Editing a minibinder against LolA

The target is LolA, the outer membrane lipoprotein carrier protein, from an unclassified Sulfurovum. Its site spans strands, helices and loops, mixing hydrophobic patches with charged side chains.

Target sequence: MKKTLFILSLTIISLCSQTVNFKETKFVEALELYTYRDGNVSYDDVKTIVRYRDGKTITKVDNNLTVHGDDNELLTTINLNEKPEVALYFRLTKALFSKNFESLKENFKIEKRDKKYQFEPTDDTKEVVSNIELSLKADESVDFFIINFTNRDTIKIEAK

Starting 82-residue binder: MEEKRKEEREMVKEFIPEIVEFNEPNGDFFNIVDEAVEKMSDEELDILLKIHDKIDSANDEEEKRRLYKIAYNLFTSIAFGI

Backbone model:
Amino acid sequence: MKKTLFILSLTIISLCSQTVNFKETKFVEALELYTYRDGNVSYDDVKTIVRYRDGKTITKVDNNLTVHGDDNELLTTINLNEKPEVALYFRLTKALFSKNFESLKENFKIEKRDKKYQFEPTDDTKEVVSNIELSLKADESVDFFIINFTNRDTIKIEAK
Amino acid sequence: MEEKRKEEREMVKEFIPEIVEFNEPNGDFFNIVDEAVEKMSDEELDILLKIHDKIDSANDEEEKRRLYKIAYNLFTSIAFGI
């Protein structure tokens, strides 16, 4: 009986950690420029780790981001309380990848048609985000999402 | 070709402090600008040169302010991945 409970506890712990490979496409409207990056992201209860193929690693713990370079050199630390648009981006991407859409209902009106979702901001989030598009694969996993910003820039994230 | 790239990096090293000061007068990026610019790929450098040219050719102060903000976002994306 004690061994069975221990095994269940280990199983629960392992289910809290997820890693997603992605391709990022940014569109900068002012330059009519597309940029592309490959990476992966890992989420757990404590932190978010984004690793890009170019060697940069972004670690978020609470309201602090730390950025390390390709030699694990500390490049900068960012206080998210002072950078609300960056904080918003990390909150949105975490909710979208995890399909935790309930956490977004206080800021967005959410419409679903088949495997496609539209997120339309309902509060002062509309000052930054025009809308979000999300598509699911046949197996219900996230295929991609697109954040359309009010300045007409876009970020597309494709799960790989 | 190498000489032109050196000149372009030096110009960008002068440009970045201007956009940082405009966007974050109390920002902490000044002491890493030279190193960040030296580490940029040719493609990344070309992006910053392109936004610099857009700013130089803008005739409207509101458009220039908008472009300075975009340049700041481009630099932080390139240098820090944000």
């Amino acid at each position: 009986m004690k061994k069975t409970l221990f095994i269940l506890s280990l199983t629960i712990i392992s289910l809290c950690s997820q890693t997603v490979n992605f391709k990022e496409t940014k569109f900068v409207e002012a330059l009519e420029l597309y940029t592309y990056r490959d990476g992966n992201v890992s989420y757990d209860d404590v932190k978010t780790i984004v690793r890009y193929r170019d060697g940069k690693t972004i670690t978020k713990v609470d309201n602090n981001l730390t950025v390390h370079g390709d030699d694990n050199e500390l490049l900068t630390t960012i206080n998210l309380n002072e950078k609300p648009e960056v904080a918003l981006y990390f909150r949105l991407t975490k909710a979208l990848f995890s399909k935790n859409f309930e956490s977004l209902k206080e800021n967005f009106k959410i419409e679903k048609r088949d495997k496609k979702y539209q997120f339309e901001p309902t509060d002062d989030t509309k000052e930054v985000v025009s809308n979000i598009e999300l598509s699911l694969k046949a197996d219900e996993s996230v295929d991609f999402f697109i954040i359309n910003f009010t300045n007409r820039d876009t970020i597309k994230i494709e799960a790989k | 070709m190498e000489e032109k790239r050196k000149e372009e990096r030096e110009m960008v090293k002068e440009f970045i402090p201007e956009i940082v000061e405009f966007n974050e007068p109390n920002g902490d990026f000044f002491n890493i600008v030279d190193e960040a610019v030296e580490k940029m790929s040719d493609e990344e450098l070309d992006i910053l040169l392109k936004i610099h040219d857009k700013i130089d050719s803008a005739n409207d102060e509101e458009e220039k302010r908008r472009l300075y903000k975009i340049a700041y976002n481009l630099f932080t994306s390139i240098a820090f991945g944000i």

All structures and outcomes here are computed predictions about the interface, not measurements. Residues belong to the binder unless marked as the target's.

1. E24Y, K54M and F80K rank far worse than the start. Originally, E24 forms a salt bridge with target K83, K54 rests on target L31, and F80 lies against target V67, L75 and T76. The variant cannot be placed reliably, but losing a charge pair and putting lysine on a largely nonpolar patch are plausible costs.

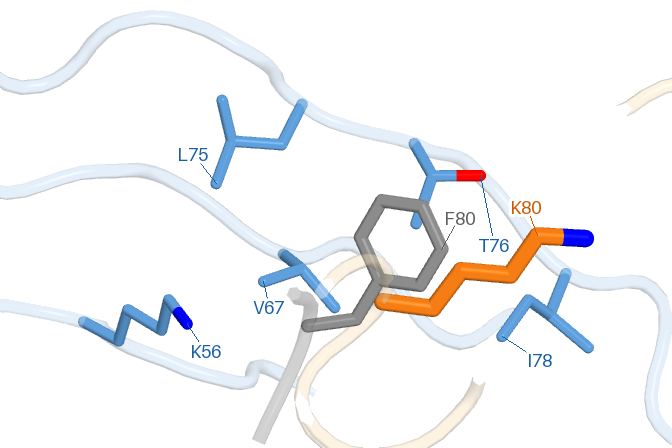
F80K near target V67, L75 and T76, with the old side chain gray, the new one orange and target residues blue. Only one of the repeated predictions is pictured each time, with dashes for its possible hydrogen bonds; only those that persist from model to model count as bonds in the text.

2. E35K, K39H, E43Q and S77Y improve the modelled interface and become the running best. In helix 2, K35 turns a repulsion with target E73 into a salt bridge, while H39 gives up lysine's bridge there for a hydrogen bond to target D71. Q43 newly engages target T35 and the backbone of target Y36, and position 77 switches its hydrogen bond from target K26 to target E85. Charge matching probably helps, but the pose shifts and no edit is isolated.

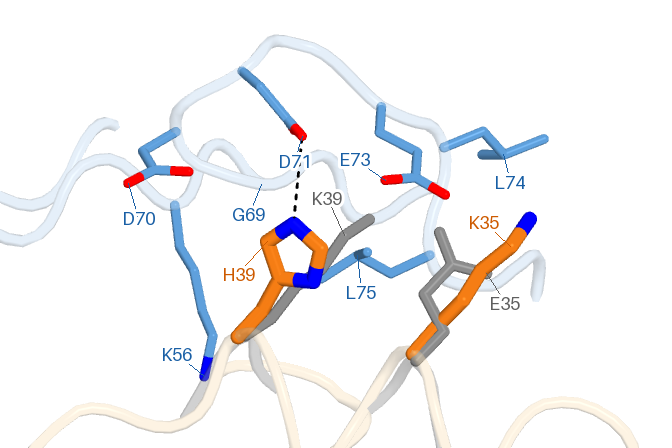
K39H and E35K near target D71, E73 and L75, with the old binder laid onto the new pose.

3. With F29H, H39W and I70Q, predicted affinity falls. W39 keeps contact with target L75 but loses the hydrogen bond to target D71, and the K35 salt bridge disappears. H29 only grazes target K83, while Q70 gains a hydrogen bond to target D153. Tryptophan may suit the acidic loop less well than histidine.

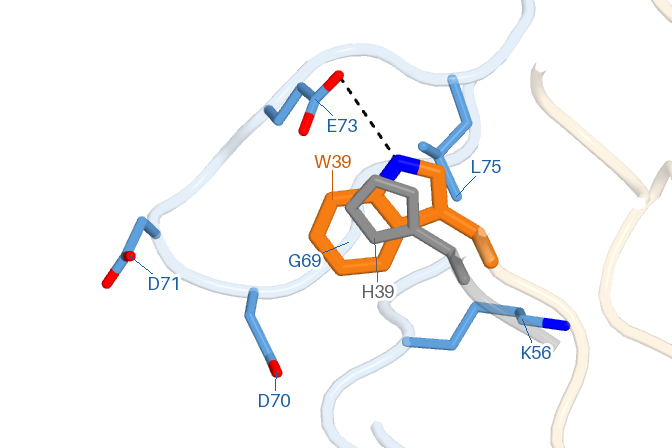
H39W beside target D71, E73 and L75.

4. I47A, A79I and I82V are computed to be unfavorable. Alanine gives up most of the packing of I47 against target L31 and T35, and the larger I79 still makes only glancing contacts. V82 loses target F90 and a backbone hydrogen bond to target K26. Reduced packing may explain the decline.

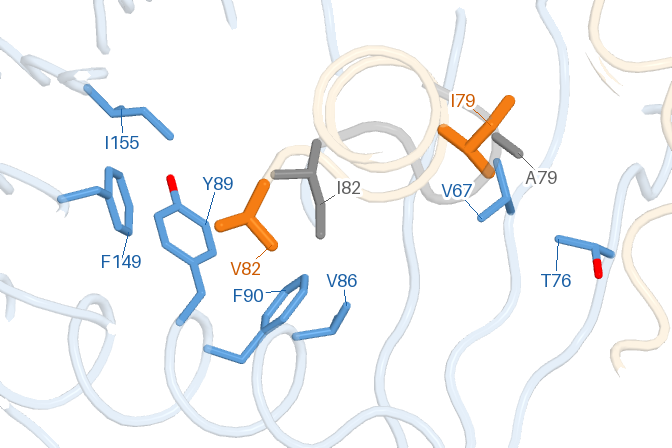
I82V and A79I with target V67, T76, V86, Y89 and F90.

5. E44Q, I51A, F80T and I82V make the modelled interface deteriorate sharply. Neutral Q44 forfeits salt bridges to target R37 and K56, and A51 hardly reaches target L31. T80 still meets target I78 and V86, while V82 again loses target F90. The electrostatic and packing losses may add up.

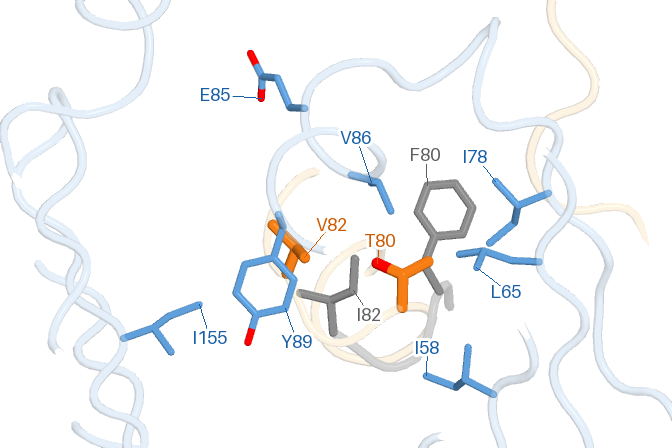
F80T and I82V among target L65, I78, V86 and Y89.

6. F29V, H39D, F80R and G81R rank far worse, leaving no dependable pose. F29 has no steady contact to lose. Judging from the running best, D39 would face acidic target D71, R80 would meet hydrophobic target I78 and V86, and R81 would approach positive target R37. Each is a possible mismatch.

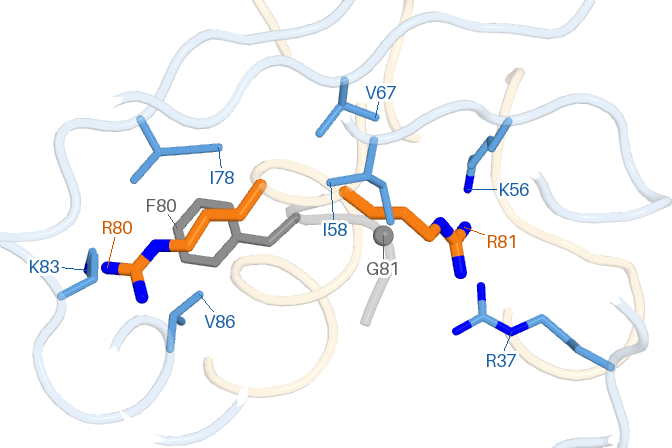
F80R and G81R near target R37, I78 and V86, with the variant laid onto the earlier design's pose.

7. I70V, F80T and I82A raise predicted affinity, and all carry forward into the running best. The smaller side chains retain contacts: V70 with target A30, T80 with target I78, and A82 with target V86 and Y89. I32 gains packing against target I78 and a backbone hydrogen bond to target T76, although H39 loses target D71 and E44 loses its bridge to target R37. Trimming the C-terminal end may let helix 2 settle against the strand.

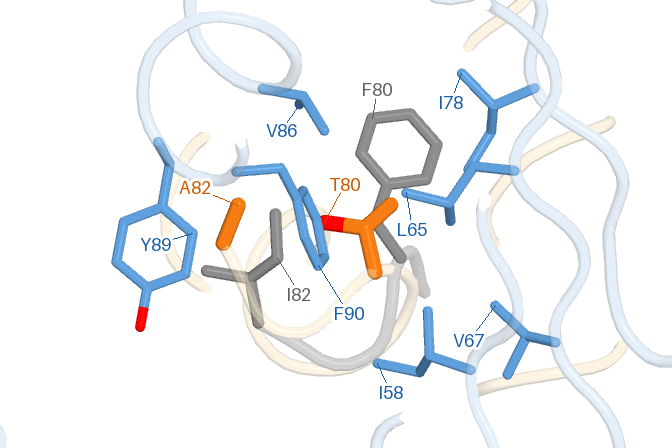
F80T and I82A with target I78, V86, Y89 and F90.

8. K35N, A36L, E44Q and A79G are predicted to destabilize the complex greatly. The salt bridges from K35 to target E73 and from E44 to target K56 both become hydrogen bonds. L36 leans on target L75, G79 stays marginal, and I32 loses its hold on target T76 and I78. The added leucine packing apparently cannot cover these losses.

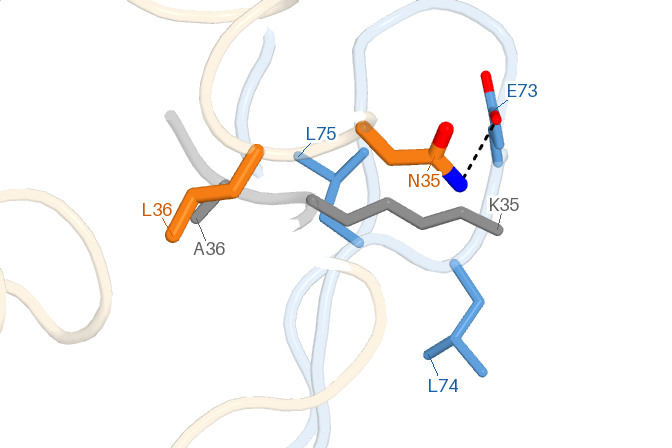
K35N and A36L beside target E73, L74 and L75.

9. I32L, I47F and R66S rank worse. L32 keeps the backbone bond to target T76 but no longer lies against target I78 and K83, and S66 drops faint contacts with target E29 and A30. F47 spreads beyond target L33 and T35 onto target V28, L31 and Y34, while the E44 salt bridge vanishes. Broader contact at one position need not mean a better interface overall.

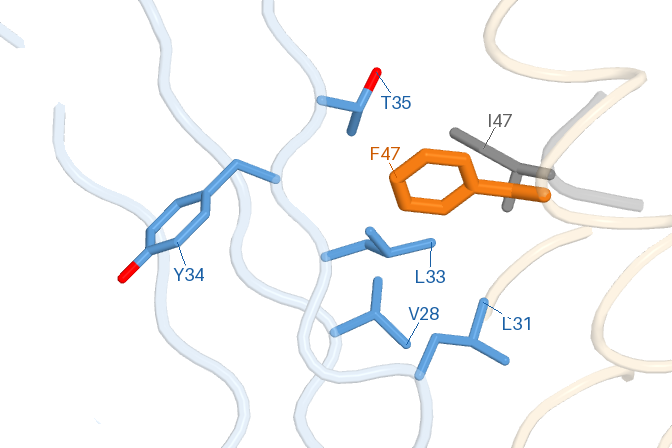
I47F against target V28, L31, L33, Y34 and T35.

10. N31D, R66Y and I78V leave predicted affinity about level, and the running best stays. D31 remains at the fringe of target T76, and Y66 settles against target A30. Position 78 bonds to target K56 through its backbone, which may be why a shorter side chain is tolerated.

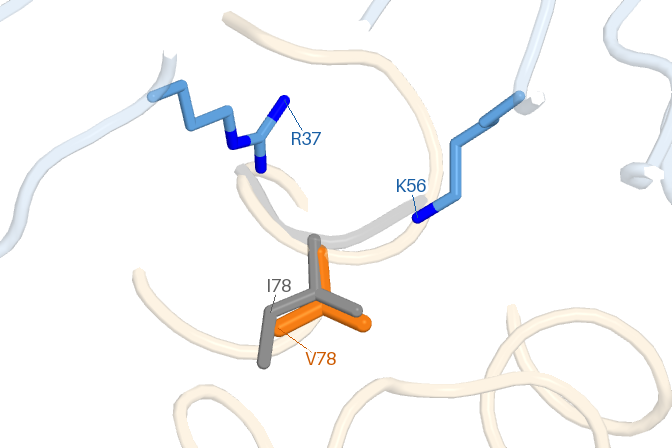
Binder edit I78V near target R37 and K56.

11. D34N, E44Q and I51A are computed to be roughly neutral and are not kept. Position 34 has no steady contact either way, and A51 still reaches target L31. Q44 loses the bridge to target K56, so E44Q alone seems unlikely to explain the large drops in rounds 5 and 8.

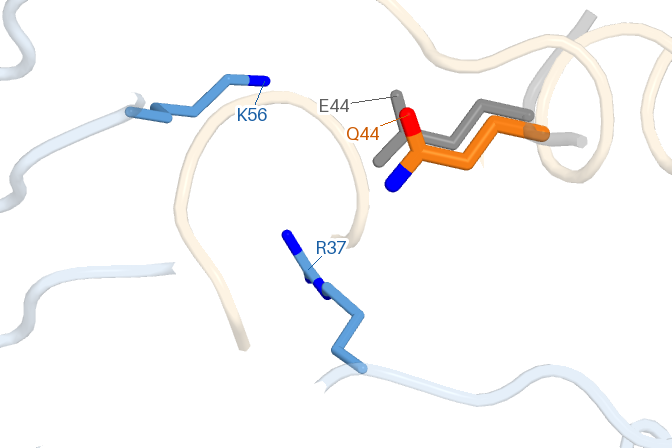
E44Q near target R37 and K56.

12. With I32L, K35V, H39F and A82W, predicted affinity falls steeply. V35 cannot pair with target E73, and L32 loses the bond to target T76. In a shifted pose, F39 moves to target Y52, K56, I58 and V67, and W82 reaches target L92, I147 and I155. The new hydrophobic contacts seem a poor exchange for the polar anchors of helix 2.

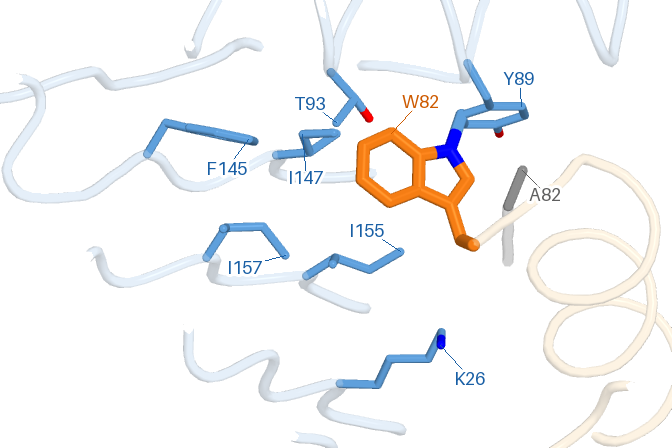
A82W among target K26, Y89, I147 and I155.

13. E44W, V70F and G81L are computed to be strongly unfavorable. They add bulk where E44 pairs with target K56, V70 touches target A30, and the G81 backbone bonds to target R37. Crowding or lost glycine flexibility could be responsible, but there is no trustworthy pose to check.

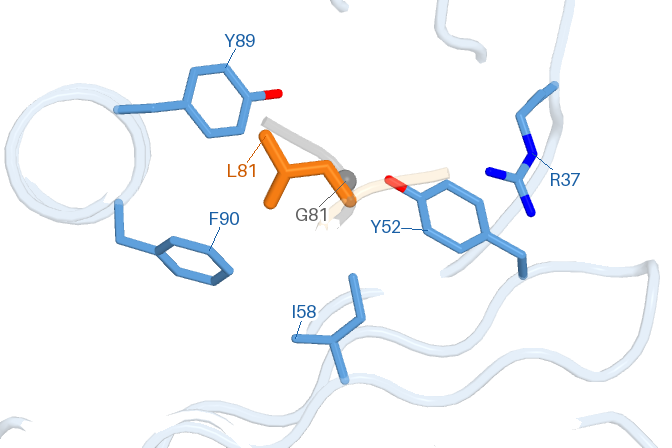
G81L with target R37, Y52, I58, Y89 and F90.

14. E24R, E44Y, K50Q and V70I rank far worse. The salt bridges to target K83 and K56 both go: R24 has no steady partner, and Y44 instead lies against target T35 and R37. Q50 loses most of lysine's contact with target L31 and L33, while I70 stays on target A30. Reversing the charge beside target K83 plausibly contributes.

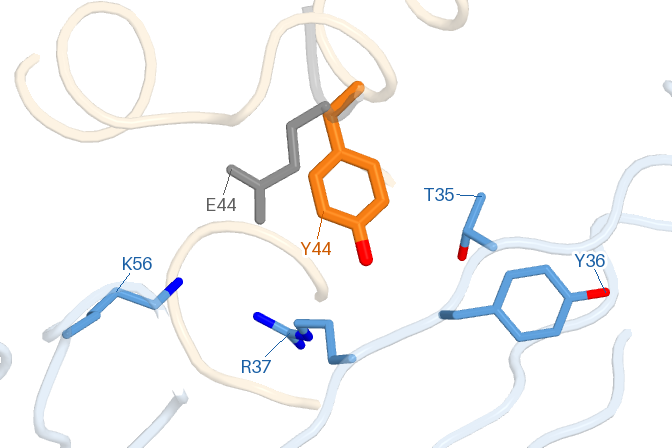
E44Y beside target T35, R37 and K56.

15. Under N23S, I32T, Y77H and G81P, the modelled interface deteriorates severely. In the running best, Y77 hydrogen-bonds to target E24 and R37; H77 keeps target R37 but moves toward target Y52 and D54 as the pose shifts. T32 leaves target I78 for target E73, and S23 stays off the interface. P81 loses the backbone bond to target R37, perhaps because proline constrains the tail.

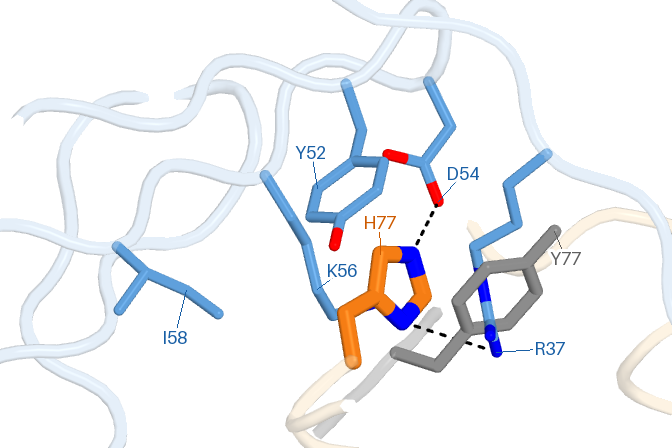
Y77H near target R37, Y52 and D54, with the old binder laid onto the new pose.

16. E24D, D28E, K50R and T80F are predicted to destabilize the complex. D24 and R50 preserve their predecessors' contacts, but E28 loses a salt bridge to target K83. F80 adds contacts with target L65 and T76, while I32 loses its backbone bond and its packing against target I78 and K83. This mirrors round 7, suggesting that F80 competes with I32 for the same surface.

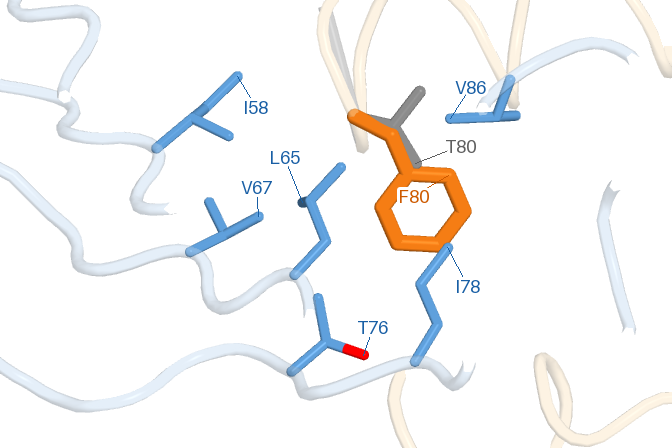
T80F among target L65, T76 and I78.

The overall best comes from round 7 and ranks far better than the start, with a confidently predicted interface. It carries E35K, K39H, E43Q, I70V, S77Y, F80T and I82A.

Final sequence: MEEKRKEEREMVKEFIPEIVEFNEPNGDFFNIVDKAVEHMSDQELDILLKIHDKIDSANDEEEKRRLYKVAYNLFTYIATGA

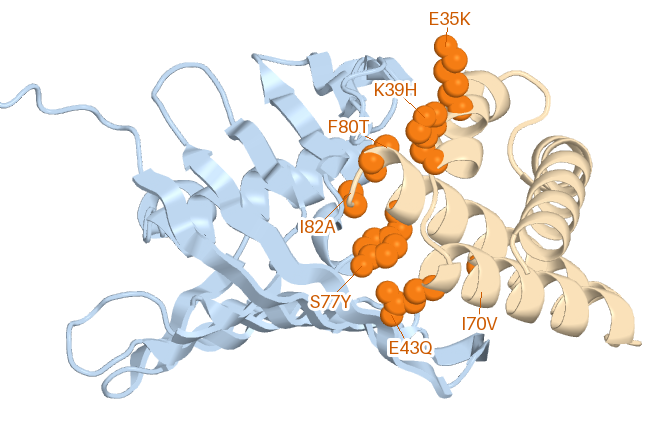
The final complex, with the target pale blue, the binder pale orange and side chains that differ from the start as orange spheres.

Because edits come in groups, the preferences of single positions remain inferences. The predictions favor matched charges: acidic E24 and D28 by target K83, and positive K35 by target E73. E44 pairs with target K56, though it appears more dispensable. They also favor hydrogen-bonding side chains, with H39 at the target's acidic loop, Q43 at target T35 and Y36, and aromatic Y77 at target E24 and R37.

For packing, the models favor moderate aliphatic residues: I32 on target I78, I47 on target L33 and T35, and L74 on target V28. The favored tail is compact, with T80, a flexible G81, and A82 on target V86 and Y89. They disfavor designs with positive charge at 24 or 80, large aromatics at 39, a neutral residue in place of K35, or a bulky or rigid replacement for G81.